Side-chain changes in a minibinder against a glyoxalase family protein

The target is a glyoxalase/bleomycin resistance/dioxygenase family protein from Actinomycetes.

Target sequence, possibly a single domain: MSTTFIGITYDARDAERVARFWGAVLGRRVADGASTEHATVLAADPDGGGPRISFHQVPESKTVKNRLHIDLMSTDPARELERILGLGATIVAEQSVGDLRWTTLADPEGNEFDLIAGLA

Starting binder sequence: HRPMTTVEKYDLIQIKRDYMEDRGIDNVDLNEVFDYMVDLFSQGYTIPEIAELGKEFVEELARQ

Structure prediction before any mutation:
């Protein structure tokens, strides 16, 4: 196969700020040379932590919900929620359906993502 | 005979919420939809079958 999925790129107002948020959330490095204009969260180790995430500066703000979001799962969701809020996320909604629990959050650029309660 | 995984539950519920939002359906309790889908899974229905049947169930509940 000659095609490889190497990462996702987001638009951002401040690329460095949101890249450092995601680097801290995911426990992954931000590439050297990060700036307001461009920043990259490096791909995880080969053991499946995920591809790189890049951010490129644009002048416009987000005005509608994204049609793409990152999904996170944690076996200690209360501790992780507290940690991620401390890094600069905001809560959009908390959800409970049957035994399923998740929180929808926004990153510092307003990108929605979910934190799903997983089994221990 | 295996329990549904968290990812399977999450995906199916997101599908139903999106479906309901698209249709303006606001009178259906997702807990009832969840219970129905879990029951279908216990009966051996596949995830794609449950996704389709769940939409029909939402429509049925919405008409009540």
């Amino acid at each position: 196969m000659s095609t490889t999925f190497i990462g996702i790129t987001y638009d951002a107002r401040d690329a460095e700020r949101v890249a450092r948020f995601w680097g801290a959330v995911l426990g992954r490095r931000v590439a050297d040379g990060a700036s307001t204009e461009h920043a990259t969260v490096l791909a995880a180790d080969p053991d499946g932590g995920g591809p790189r995430i890049s951010f490129h500066q644009v002048p416009e703000s987000k005005t509608v919900k994204n049609r793409l979001h990152i999904d996170l799962m944690s076996t200690d969701p209360a501790r992780e929620l507290e940690r991620i809020l401390g890094l600069g996320a905001t809560i959009v909604a908390e959800q409970s359906v049957g035994d399923l629990r998740w929180t929808t959050l926004a990153d510092p650029e307003g990108n929605e993502f979910d934190l799903i309660a997983g089994l221990a | 005979h295996r329990p549904m995984t968290t990812v399977e539950k999450y995906d199916l519920i997101q599908i139903k919420r999106d479906y309901m939002e698209d249709r303006g359906i606001d009178n259906v309790d997702l807990n009832e939809v969840f219970d129905y889908m879990v029951d279908l899974f216990s009966q051996g229905y596949t995830i794609p079958e449950i996704a389709e049947l769940g939409k029909e169930f939402v429509e049925e509940l919405a008409r009540q």

All structures and outcomes here are computed predictions, and none has been tested by experiment.

1. Changing binder Tyr10 to Phe and Leu30 to Met is expected to weaken binding relative to the template, the best design so far. On the first helix, Tyr10 hydrogen-bonds to the target's Asp71 and Asp114. Phe stays against the target's Leu100, Trp102 and Ile116 but has no hydroxyl to make those bonds. On the second helix, Met30 meets target Val97 just as Leu did. The missing hydroxyl is the likelier cause, although the changes are not separated.

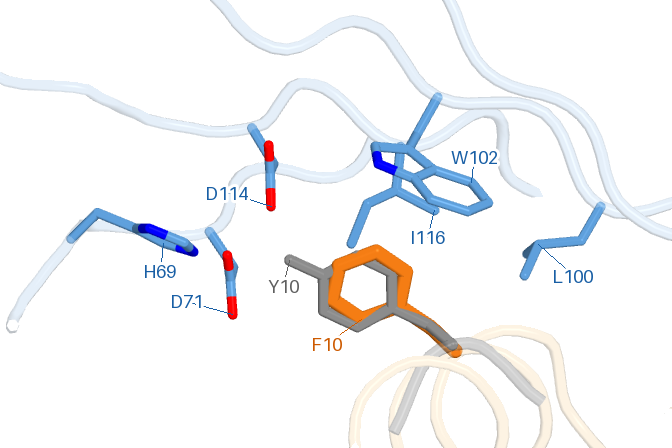
Tyr10 to Phe near Asp71, Trp102 and Asp114, with the old side chain in gray, the new one in orange and target residues in blue. Only one of the repeated predictions is pictured each time, with dashes for its possible hydrogen bonds; a bond that most other predictions lack is treated as absent in the text.

2. The variant combining Val7 to Ala with Phe34 to Tyr is a predicted step back from the template. Position 7, on the first helix, only grazes target Met73 in either form. On the second helix, Tyr34 keeps the contacts of Phe with target Val97 and Gly98 and adds a hydrogen bond to Asp99. The contacts do not explain the decline, but an added hydrogen bond evidently does not guarantee a better design.

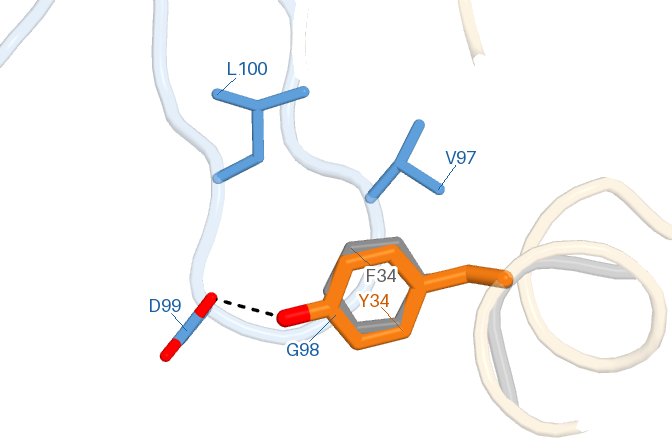
Phe34 to Tyr beside target Val97, Gly98 and Asp99.

3. Given Tyr10 to Glu and Arg17 to Lys, the model would expect greatly diminished binding. Arg17, farther along the first helix, only brushes target Gln95 and Trp102 in the template. The variant cannot be placed reliably on the target, so its contacts are unknown. Glu10 would bring a negative charge up to target Asp71 and Asp114, making repulsion a plausible cause, though Lys17 may contribute.

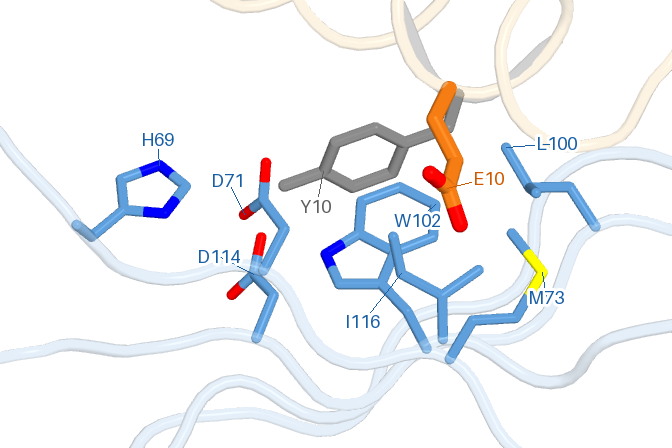
Tyr10 to Glu near target Asp71 and Asp114, with the variant laid onto the template's pose.

4. Next to the template, the Phe34 to His variant is predicted to bind the target less well. His still lies against target Val97 and Gly98, where a strand gives way to a loop. Its ring is smaller and more polar than that of Phe, and probably makes a poorer cover for this nonpolar patch.

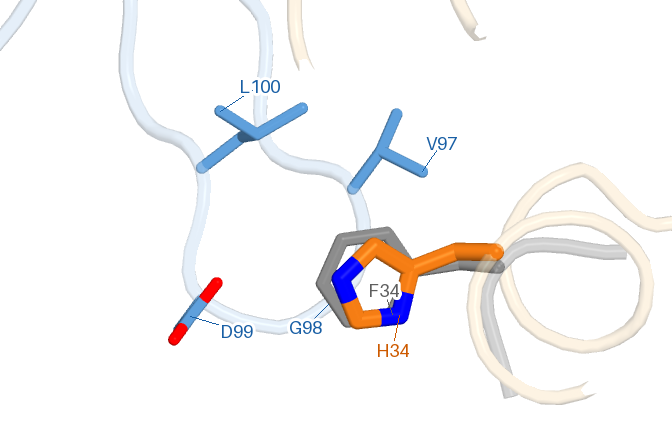
Phe34 to His against target Val97 and Gly98.

5. Arg17 to Met, applied to the template, yields a tighter binder in the prediction. Where Arg merely skims target Gln95 and Trp102, Met settles against Trp102. An uncharged, hydrophobic side chain seems to suit this part of the indole ring, and it can be buried without the cost of stripping water from a charge. This variant becomes the template.

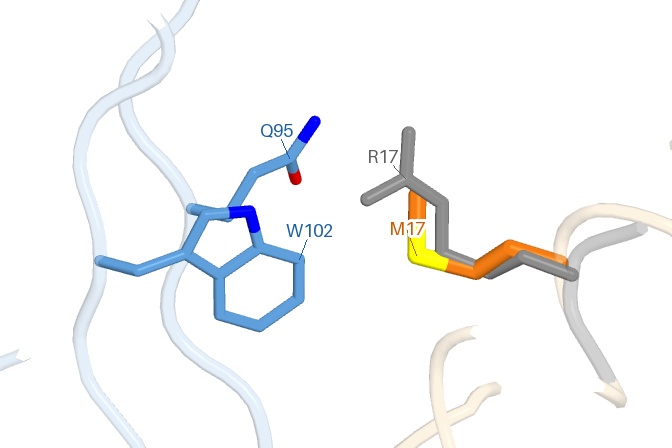
Arg17 to Met near target Gln95 and Trp102.

6. Changing Gln14 to Arg and Met17 to Val is expected to strengthen binding. Gln14, a helical turn beyond Tyr10, has only glancing contact with target Trp102 and Asp114. Arg14 lies along Trp102 and forms a salt bridge with Asp114, while Val17 maintains the hydrophobic contact with Trp102. Tyr10 loses touch with target Leu100. The salt bridge is an attractive explanation, but the share of each change is unresolved. Both pass into the new template.

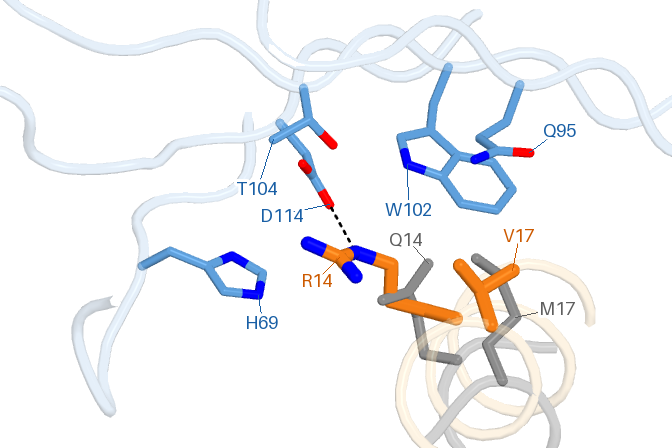
Gln14 to Arg and Met17 to Val near target Trp102 and Asp114.

7. Ile13 to Phe marks a large regression in predicted binding. Ile13, on the first helix, sits among the target's Val97, Leu100 and Trp102. Phe reaches the same residues, and Arg14 even gains close contact with Asp114, so no lost contact accounts for the result. The rigid, bulkier ring may fit poorly in a space that accommodates a branched aliphatic chain.

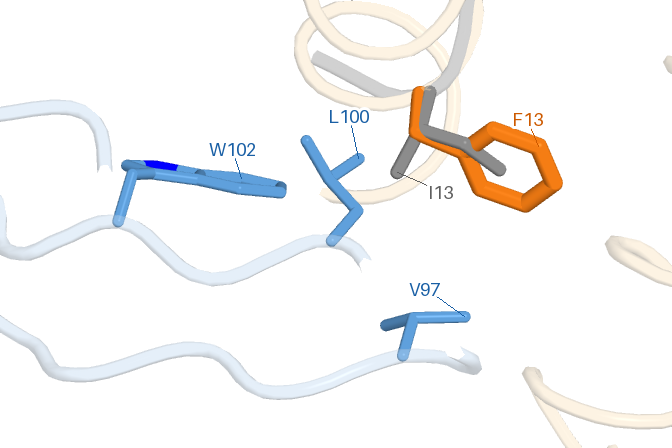
Ile13 to Phe among target Val97, Leu100 and Trp102.

8. With Arg14 changed to Phe, the model would expect much poorer binding. The salt bridge to target Asp114 and the contact with Trp102 disappear, and the ring rests on target His69 instead. A neutral ring offers nothing to a carboxylate, and its new partner apparently does not compensate. Since only position 14 changes, this supports a real contribution from Arg.

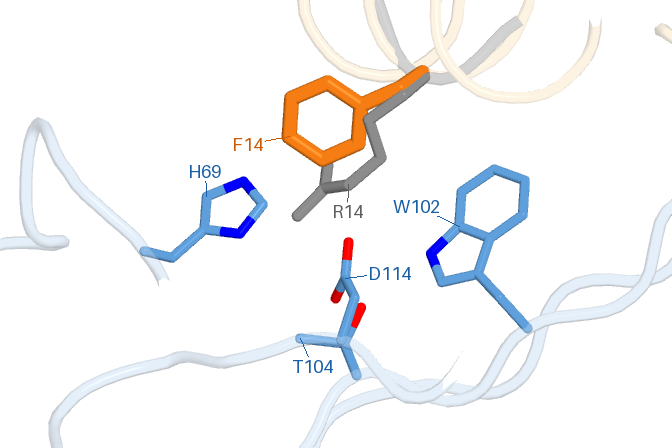
Arg14 to Phe near target His69, Trp102 and Asp114.

9. Compared with the template, the Arg14 to Trp variant is predicted to bind far worse. Trp keeps the contact with target Trp102 but gives up the salt bridge to Asp114. Tyr10 regains target Leu100, while Val17 parts from Trp102. Touching Trp102 therefore seems insufficient at position 14, where the positive charge is probably much of what Arg provides.

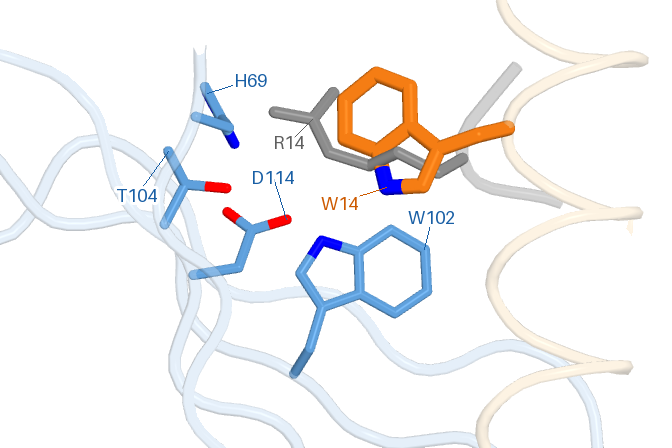
Arg14 to Trp beside target Trp102 and Asp114.

10. Introducing Asp18 to Glu yields a looser binder in the model. Asp18, on the first helix, has no lasting contact with the target, and the longer Glu only just reaches Lys65 in a target loop, without forming a salt bridge. Arg14 additionally leans on target His69 and hydrogen-bonds to it. These added contacts leave the decline unexplained.

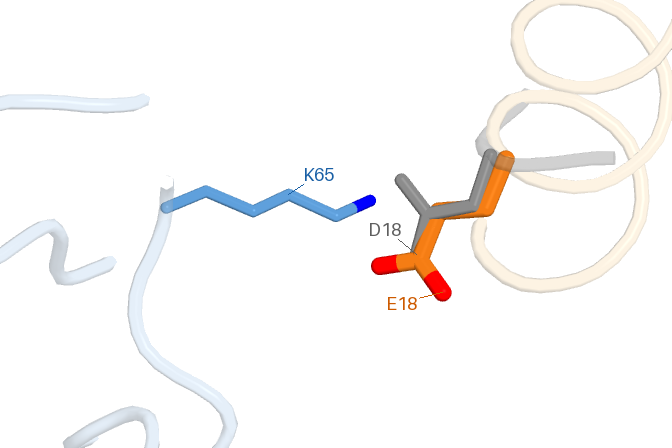
Asp18 to Glu near target Lys65.

11. The expectation is that Ile13 to Ala weakens binding. Ala still touches target Trp102 but no longer reaches Val97 or Leu100, and binder Lys9 also loses its contact with Leu100. A methyl group presumably leaves this hydrophobic site underfilled. The penalty is smaller than with Phe, suggesting that excess bulk is tolerated less well here than a gap.

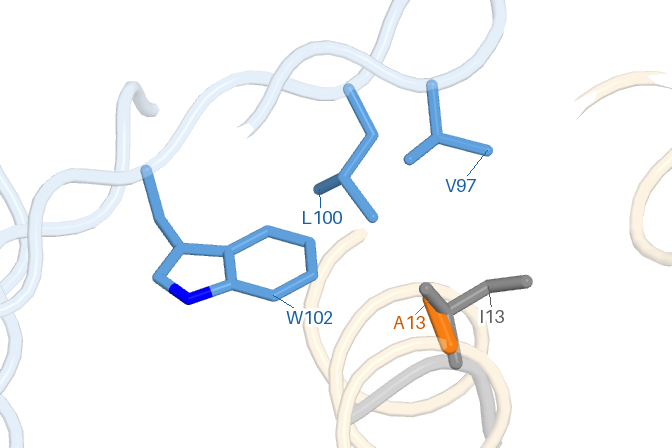
Ile13 to Ala among target Val97, Leu100 and Trp102.

12. The pairing of Ile13 to Val with Arg14 to Leu falls behind the template in predicted binding. Val13, though shorter, retains target Val97, Leu100 and Trp102. Leu14 cannot form the salt bridge to Asp114 and hardly reaches Trp102. Val17 also loses Trp102, while Tyr10 picks up Leu100. The loss of Arg is the more visible defect, but the effect of Val13 alone is unknown.

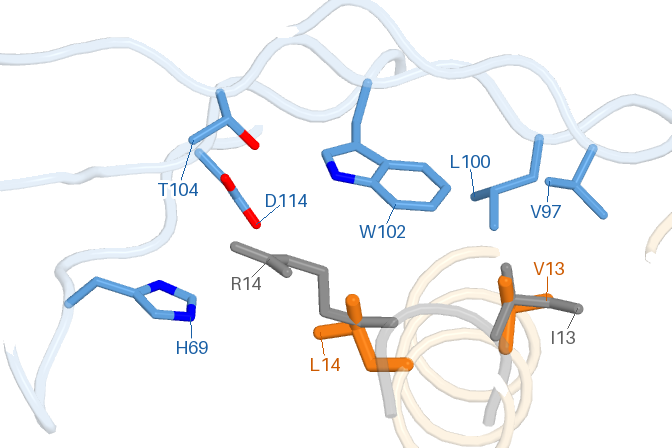
Ile13 to Val and Arg14 to Leu near target Val97, Leu100, Trp102 and Asp114.

13. Given Tyr10 to Lys, the model would expect sharply reduced binding. Lys replaces the hydrogen bonds to target Asp71 and Asp114 with salt bridges, and its chain runs past Leu100, Trp102 and Ile116. Meanwhile, Val17 loses contact with Trp102. Complementary charge is thus not enough. A thin, flexible chain probably cannot fill the site as the ring does, and its charge may be costly to bury.

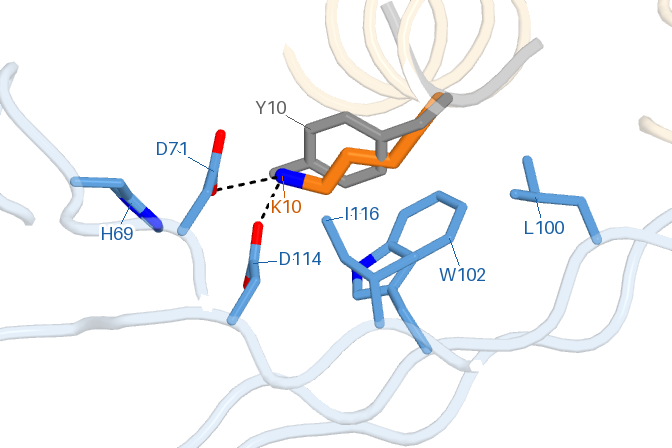
Tyr10 to Lys near target Asp71, Trp102, Asp114 and Ile116.

14. Set beside the template, the Val7 to Ser variant binds less well in the prediction. Both side chains only skim target Met73, and Tyr10 gains contact with Leu100, so the contacts offer no clear reason. Val7 may provide some peripheral hydrophobic cover, which would also be consistent with the earlier variant containing Ala7.

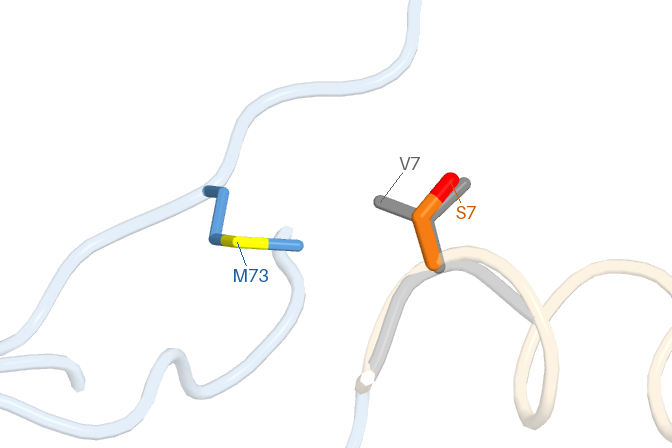
Val7 to Ser near target Met73.

15. Tyr10 to Phe and Arg14 to Ser, applied together, yield a much looser predicted binder. Phe10 sits against target Asp71, Leu100, Trp102, Asp114 and Ile116 but cannot hydrogen-bond to the aspartates. The short Ser14 makes no persistent contact, giving up Trp102 and the salt bridge. Neither position now offers the acidic patch a polar partner, which plausibly explains the size of the loss, although it cannot be apportioned between the changes.

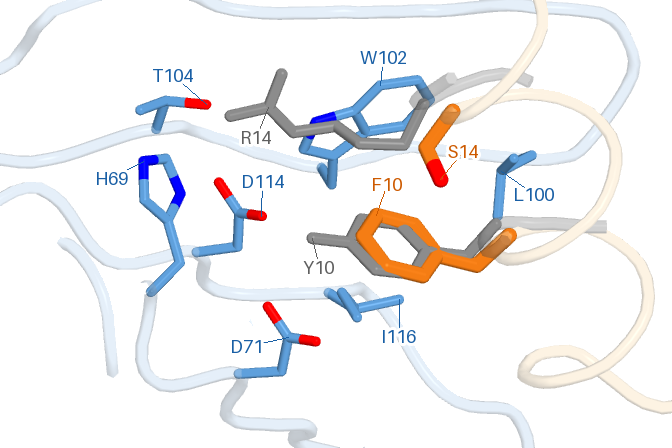
Tyr10 to Phe and Arg14 to Ser near target Asp71, Trp102 and Asp114.

16. Tyr10 to Leu is expected to weaken binding greatly. Leu contacts the target's hydrophobic Leu100, Trp102 and Ile116 but loses Asp71 and Asp114 altogether. A new salt bridge from Arg14 to Asp71 and a new contact between Phe34 and Leu100 do not rescue it. Taken with Lys10, this suggests that the site needs both the hydrophobic ring and the polar tip of Tyr.

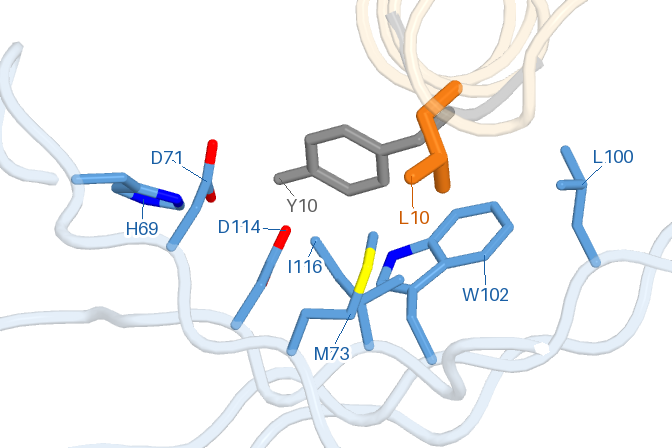
Tyr10 to Leu near target Asp71, Leu100, Trp102, Asp114 and Ile116.

17. The variant carrying Tyr10 to Asn and Asn31 to Arg is a large predicted regression. In the template, Asn31 on the second helix hydrogen-bonds to the backbone of target Gly98. No dependable bound arrangement emerges for the variant, so new contacts cannot be described. Asn10 is probably too short to stand in for Tyr, and Arg31 may disturb the loop contact, but either could be responsible.

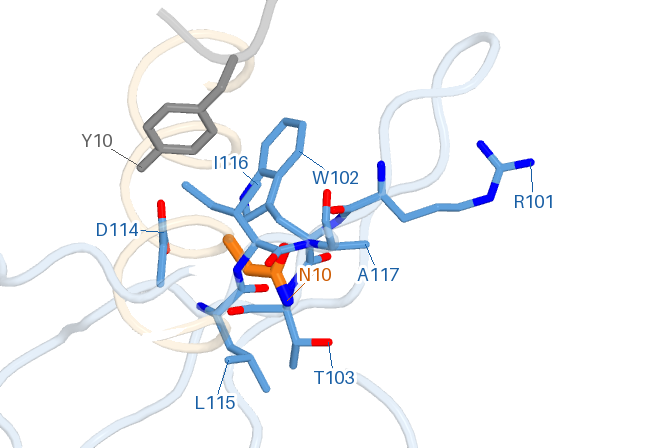
Tyr10 to Asn near target Trp102, Asp114 and Ile116, with the variant laid onto the template's pose.

18. For Phe34 to Val, the model would expect greatly diminished binding. Val keeps target Val97 but no longer reaches Gly98. The first helix is affected too, as Lys9 loses target Leu100 and Ile13 loses Val97, although Tyr10 gains Leu100. The broad Phe ring may hold this target loop in place for neighboring binder residues, a role that His, with its milder penalty, might partly fill.

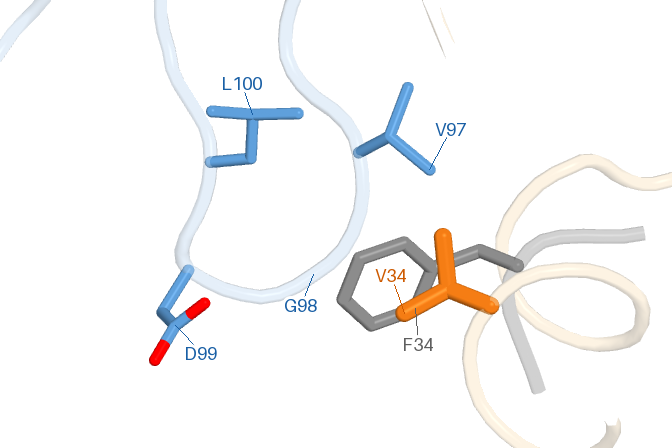
Phe34 to Val beside target Val97, Gly98 and Leu100.

The best design overall is variant 6, which differs from the start by Gln14 to Arg and Arg17 to Val. It is predicted to bind better than the starting design, with a confidently modelled interface.

Final binder sequence: HRPMTTVEKYDLIRIKVDYMEDRGIDNVDLNEVFDYMVDLFSQGYTIPEIAELGKEFVEELARQ

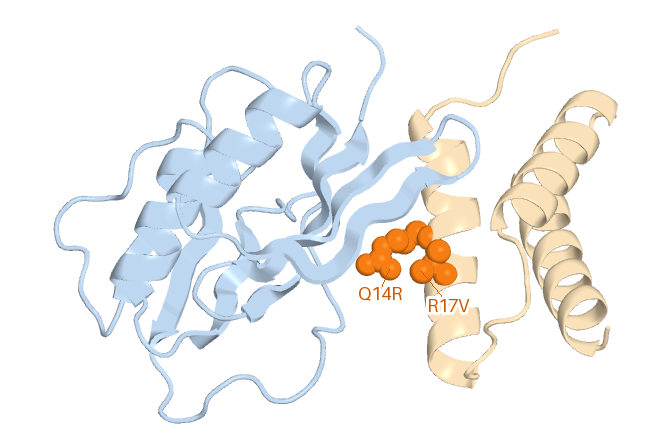
The final complex, with the target in pale blue, the binder in pale orange and the side chains that differ from the start as orange spheres.

The predictions favor a binder that covers the hydrophobic surface around target Trp102 while giving the neighboring aspartates polar partners. On the first helix, position 10 calls for Tyr, with its ring against Trp102 and Ile116 and its hydroxyl bonded to Asp71 and Asp114. Position 14 favors Arg, which combines contact with Trp102 and a salt bridge to Asp114. Position 13 suits a medium-sized aliphatic residue, preferably Ile, and position 17 a hydrophobic one such as Val or Met.

On the second helix, the predictions favor Phe34 over target Val97 and Gly98. The binder's Thr6 against Met73, Lys9 paired with Asp99, Leu30 against Val97 and Asn31 bonded to the Gly98 backbone complete the interface, although none is varied alone.

The predictions argue against replacing Tyr10, placing an aromatic ring at 13 or 14, shrinking position 13 to Ala, or putting a smaller or more polar residue at 34. At the periphery, they favor leaving Val7 and Asp18 as they are. An added salt bridge or hydrogen bond appears to be no substitute for a side chain whose shape fits the site.